User: This minibinder is designed against the [ribosomal protein bS18]-alanine N-acetyltransferase from Helcococcus. How does it sit?

Target: MSNREFVEIDEKYIDFLVEMEKDFQNPWPLEGFFLEMENEFTKSIGLCIDGILVGYMFYSEYLDEVNINHFVIDTKYRKKGYASEIMQELLKRINKKQLIYLEVRTDNIAAINLYKKFGLEIINTRKNYYTDGQDAYIMQRDRKEEL

Starting design: MSEEDREVAQEAFVALRRKLRFGDPDDVRAEARAIFDEYAPDIEDTEKFRRQFEGAFMKHFFRA

Predicted starting complex, target first:
């Protein structure tokens, strides 16, 4: 039986973050993580399985908008449902009246399919969004306001 | 930050994020500066706001 725990990402996880970022297509420099940790509107969800950090997300809340800033699953732990668990935890934490936004590389089919499963839709394309010239989809989950 | 500062700062961050998502890529740097200049006078702890705002903008460019 795996012991699973959601944690806030702070500086004690730095070595894990650096190691996981090696395989990410758009790795953040260390400065990026410290900027997120300093921003009082930014929150995080880390997932630990048996004491091992397997993935994490940084997201910001500004008024009625939630922006997923960074979302990484360690390549050794991919395709085990851990990304879905982090997404489910995000949805438990936020209000259904909040919009969710993110940017994702147009060639990242797995991430796009994950986000569609959680109700996000592609609403725009930004050409040459990434420094290597790749395009991004802007994806949104509209607020769930019942009349 | 004070609660008043936080309310103003959140409006500024929403404006920034919308410009990053939908704005003209050739204008985004100048528009981010204009947003900062619009909201900064209404914030008491301006140095903390500037650092957070610049950080949010610079993270947009970490997408190497």

Expert: All structures and outcomes here are computed predictions, with no assay behind them. Binder helix 1 lies across target F41, Y62 and L63, and its arginines pair with target E40, E65 and E103. Helix 3 runs past target N39, L35 and W28 and reaches Y129.

User: What does R21V do to the binder?

Expert: The modelled interaction gets weaker, so R21 stays. In helix 1, the arginine forms a salt bridge with target E65, hydrogen-bonds to N67 and rests against Y101 and I138. Valine keeps only the I138 contact and a backbone hydrogen bond to target R126, probably lacking the reach and charge for the rest.

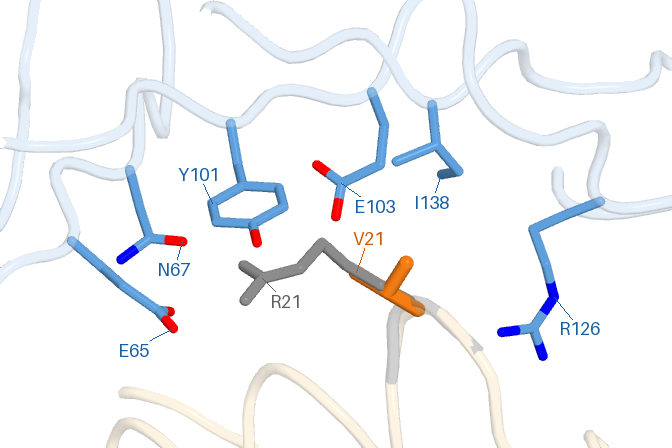
R21V near target E65, N67, Y101 and I138, with the old side chain gray, the new one orange and target residues blue. Each close-up shows one of several predicted models, with close polar atoms joined by dashes; the text counts only contacts that most of the models share.

User: And R63H?

Expert: Predicted binding is about the same, and the substitution is not kept. Near the end of helix 3, histidine still touches target Y130 but gives up arginine's Y129 contact and backbone hydrogen bond to N26. Those seem dispensable in this design.

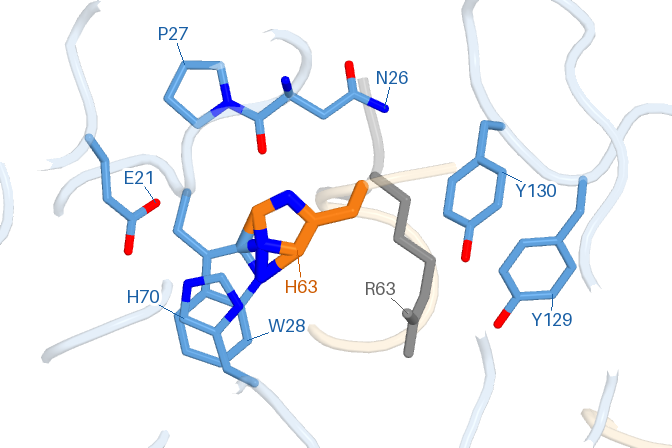
R63H beside target N26, Y129 and Y130.

User: How about R6K/A64I?

Expert: The modelled interaction hardly changes, so the starting design stands. Lysine in helix 1 preserves the positive charge, the salt bridge to target E40 and the contact with F41. At the binder's tip, isoleucine loses alanine's backbone hydrogen bond to target N26 and only grazes T131.

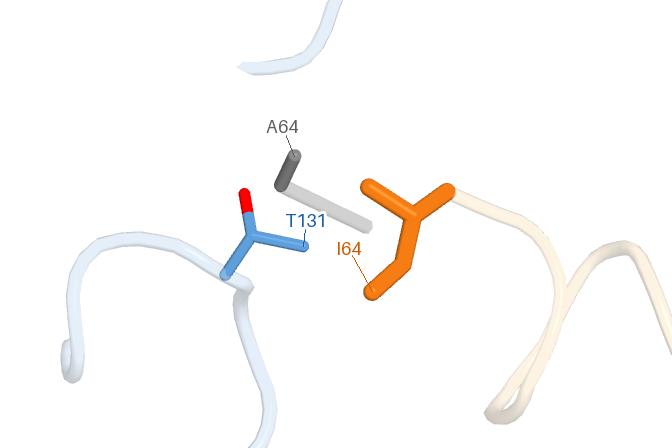
A64I near target T131, with the old binder laid onto the new pose.

User: What if the substitution is A64Q?

Expert: It is predicted to boost binding, making this mutant the best design so far. The backbone hydrogen bond to target N26 goes, and glutamine just brushes Y129 and Y130. A longer polar side chain may suit this edge of the interface, but such light contacts do not really explain the gain.

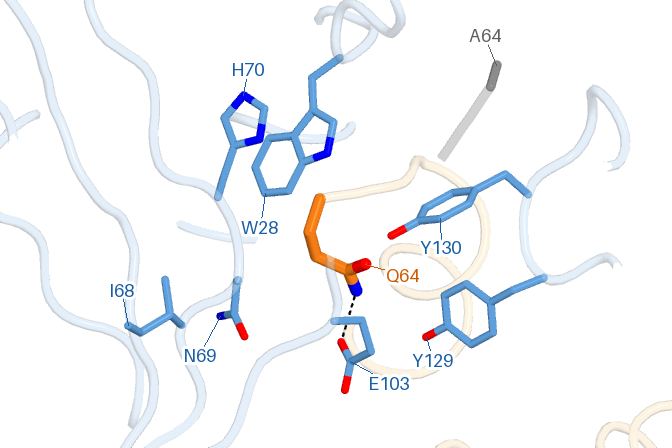
A64Q near target Y129 and Y130, with the old binder laid onto the new pose.

User: With Q64 in place, what about F13K/L20Y?

Expert: The modelled interaction gets much weaker, and both substitutions are dropped. In helix 1, F13 lies against target F41 and Y62, while L20 skims R126 and Y129. The mutant cannot be placed reliably, so its contacts are unknown. Putting a charge into an aromatic cluster is a plausible cause, though the bulkier tyrosine could also contribute.

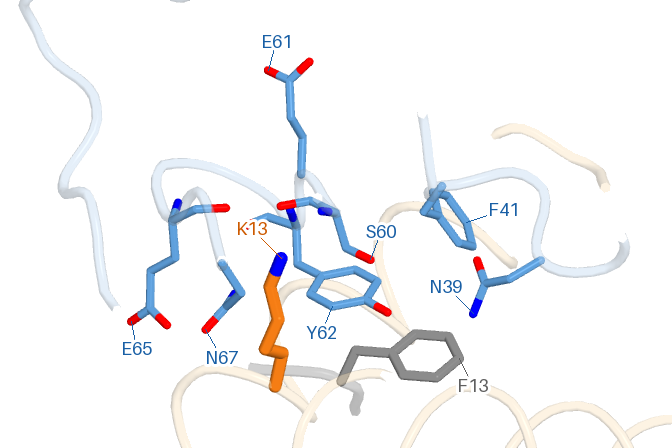
F13K near target F41 and Y62, with the mutant laid onto the earlier design's pose.

User: How does R6K/F62T fare?

Expert: This pair is predicted to diminish binding and is set aside. Binder K6 keeps arginine's contacts with target E40 and F41. In helix 3, F62 covers target P29, E31 and L35, whereas the small, polar threonine makes no lasting contact. That lost cover is the likelier cause, although F62T is not tested alone.

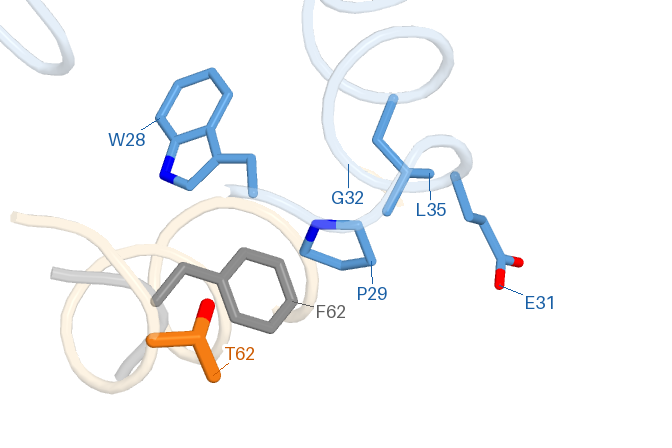
F62T facing target P29, E31 and L35.

User: What happens with K48R?

Expert: Predicted binding holds level, so K48 remains. Either side chain reaches from helix 3 to form a salt bridge with target E40, which suggests the two positive groups are interchangeable here.

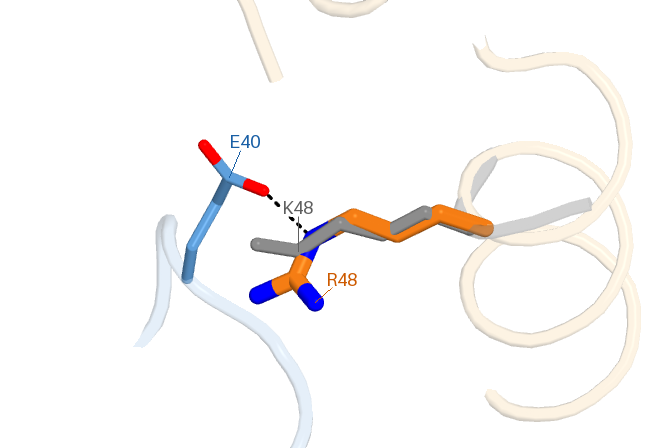
K48R next to target E40.

User: And R6Y?

Expert: The modelled interaction weakens, and R6 stays. Tyrosine still leans on target F41 but cannot form the salt bridge to E40, and binder Q52 loses its hydrogen bond to that glutamate too. Since lysine preserves the bridge, position 6 appears to want a positive charge.

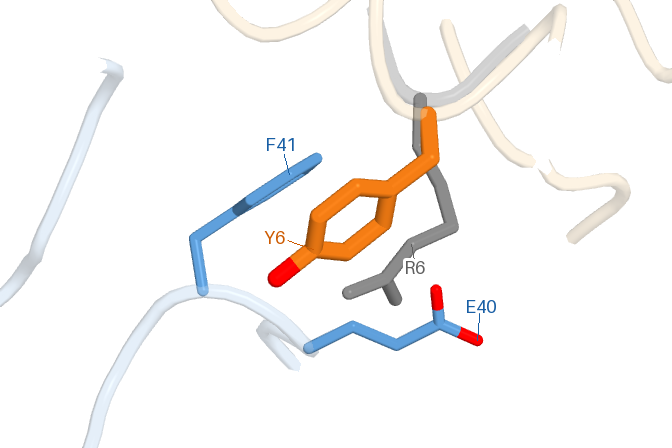
R6Y beside target E40 and F41.

User: What does K59V do?

Expert: The modelled interaction gets stronger, and this mutant, which keeps Q64, becomes the best design so far. Lysine in helix 3 touches target E36 and forms a salt bridge with it. Valine gives up the bridge but nestles against W28 and L35 as well as E36. Binder M58 also meets target L35, and binder R63 reaches target N69, while the bridge from binder K48 to target E40 goes. Compact nonpolar packing seems worth more here than an ion pair.

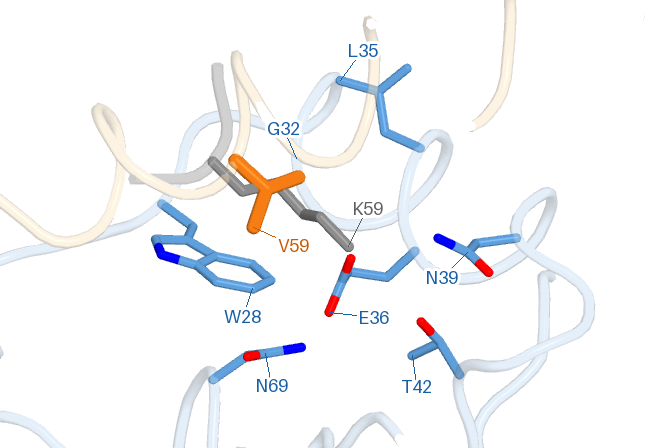
K59V among target W28, L35 and E36.

User: How about F62Y on that background?

Expert: It makes little difference to predicted binding and is not adopted. Both rings lie on target W28, P29, E31 and G32. The hydroxyl allows a hydrogen bond to E31, but binder R17 loses one to target N67, and binder M58 leaves target L35, so these changes may cancel.

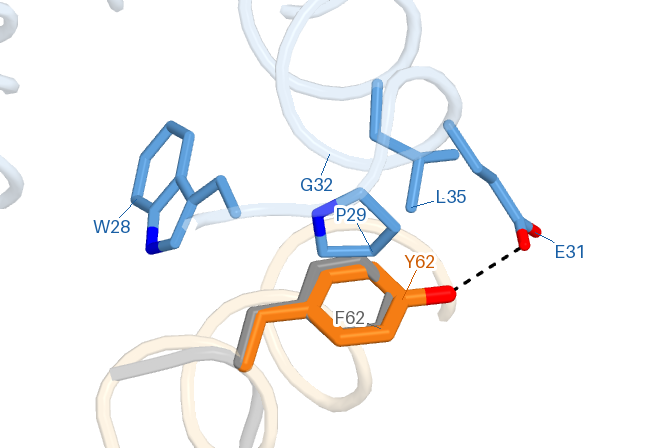
F62Y against target W28, P29, E31 and G32.

User: And H60L?

Expert: It is predicted to diminish binding sharply, so H60 stays. Histidine in helix 3 sits against target Y129, which leucine only grazes. Over in helix 1, binder R17 loses target Y62 and E103 and bonds to N69 instead. The flat, polar ring may help seat the binder in a way that branched leucine cannot.

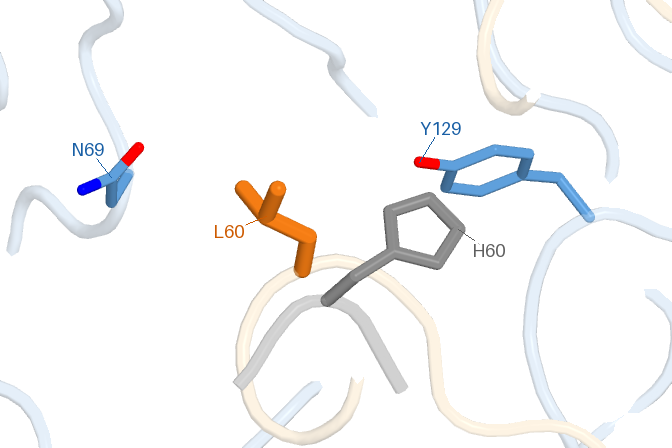
H60L near target N69 and Y129.

User: What about M58K/F62I?

Expert: Together they are predicted to boost binding, and they join V59 and Q64 in the best design so far. Lysine touches target L35 as methionine does, and its charge may suit the acidic helix there. Isoleucine keeps target W28, P29 and G32 while letting go of E31, so position 62 apparently needs no ring. Binder R63 also regains its backbone hydrogen bond to target N26. Neither substitution can be credited separately.

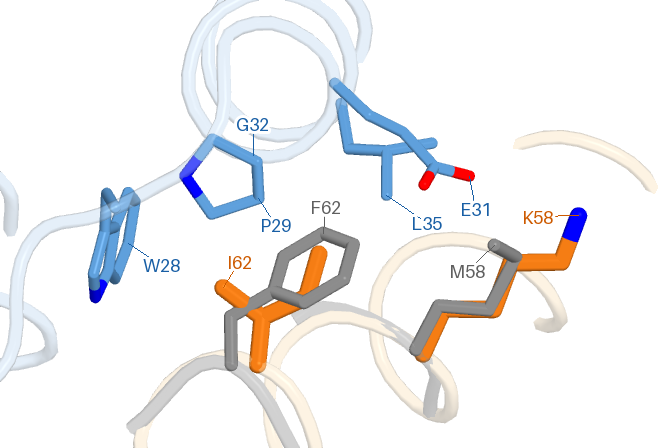
M58K and F62I near target W28, P29, G32 and L35.

User: What does R51V do?

Expert: The modelled interaction is essentially unchanged, and R51 is retained. This helix 3 arginine pairs with target E38 in the starting design but has no stable partner by now. Valine only skims E38, so little seems to be lost or gained.

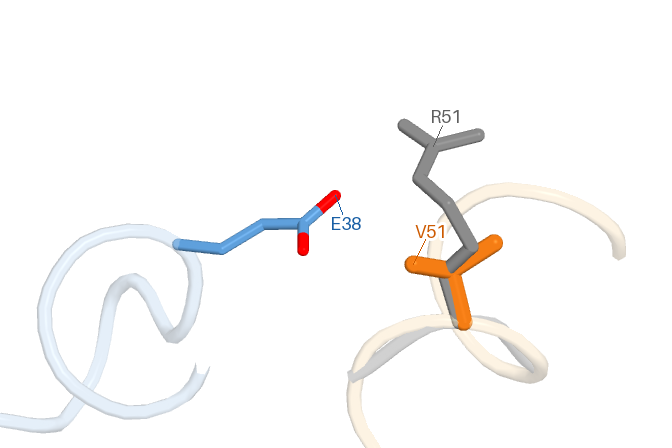
R51V near target E38.

User: And P25M?

Expert: Predicted binding falls, so P25 stays. Methionine in helix 2 makes fuller contact with target R126 than proline does. However, binder R21 switches from target E103 to E65, and binder R63 loses its backbone bond to target N26. Proline's rigidity may help shape the turn leading into this helix, though the contacts do not establish that.

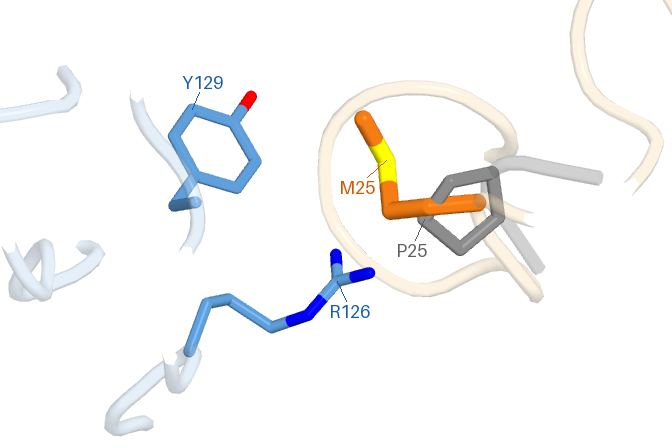
P25M beside target R126 and Y129.

User: How does R18Y/K58G fare?

Expert: The modelled interaction gets far weaker, and the pair is discarded. In helix 1, R18 forms a salt bridge with target E65, and in helix 3, K58 touches target L35. Neither replacement holds on to the target. Both remove positive charge facing an acidic surface, and glycine can loosen a helix, so either or both could be responsible.

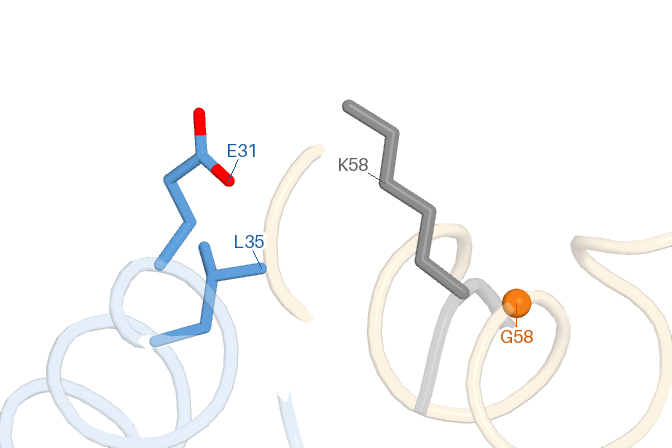
K58G near target E31 and L35.

User: What about R17M/Q52D?

Expert: Predicted binding stays about where it is, and neither is carried forward. Methionine in helix 1 keeps target Y62 and N67 but loses the salt bridge to E103. In helix 3, aspartate trades glutamine's hydrogen bonds to target E38 and E40 for backbone-mediated ones with N39 and E40, and brings its negative charge close to E40. Binder K48 gains a bond to the backbone of target E38, which may partly offset these apparent costs.

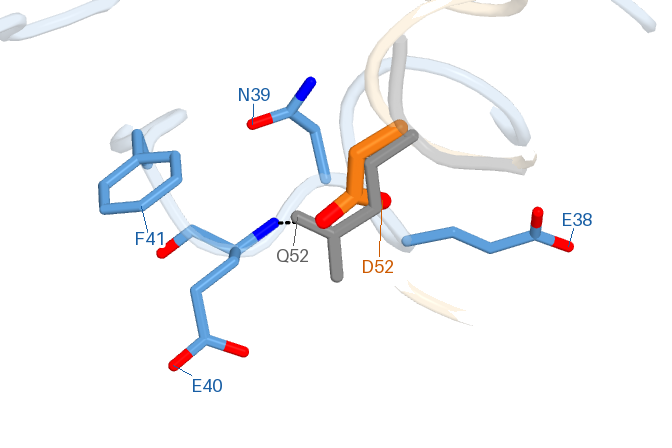
Q52D near target E38, N39 and E40.

User: So which design is best overall?

Expert: The one carrying M58K/K59V/F62I/A64Q, which is predicted to bind far more strongly than the start, with a confidently modelled interface.

Final design: MSEEDREVAQEAFVALRRKLRFGDPDDVRAEARAIFDEYAPDIEDTEKFRRQFEGAFKVHFIRQ

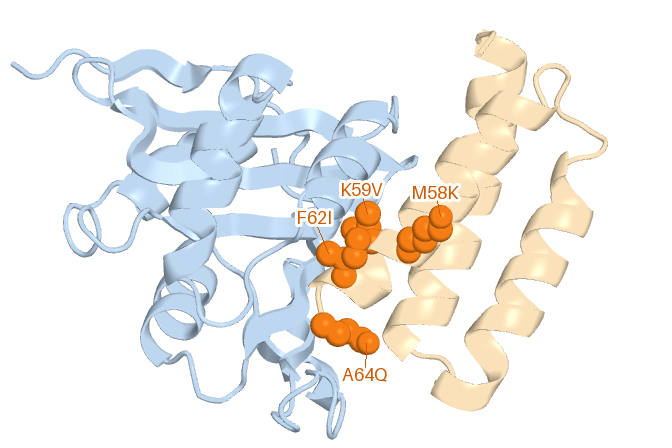
The final complex, with the target pale blue, the binder pale orange and side chains that differ from the start as orange spheres.

User: What does this target want from a binder?

Expert: Along helix 1, the predictions favor nonpolar F13 and V14 over the target's F41, Y62 and L63 patch, flanked by long positive side chains. Binder R6 pairs with target E40, R18 with E65, and R21 with E103 in the final design. The support for F13 and R18 comes from paired substitutions, so it is less certain.

Along helix 3, they favor compact valine at 59 and a sizeable, mostly nonpolar side chain at 62, covering target W28, P29 and L35 between them. Lysine at 58 does well alongside I62, H60 suits target Y129, and glutamine is favored at the tip. Binder positions 48, 51 and 63 tolerate the substitutions tried.

The predictions argue against shortening R21, removing the charge at 6, or making P25M or H60L. From the paired substitutions, they also caution against lysine at 13, tyrosine at 18 or 20, glycine at 58 and threonine at 62.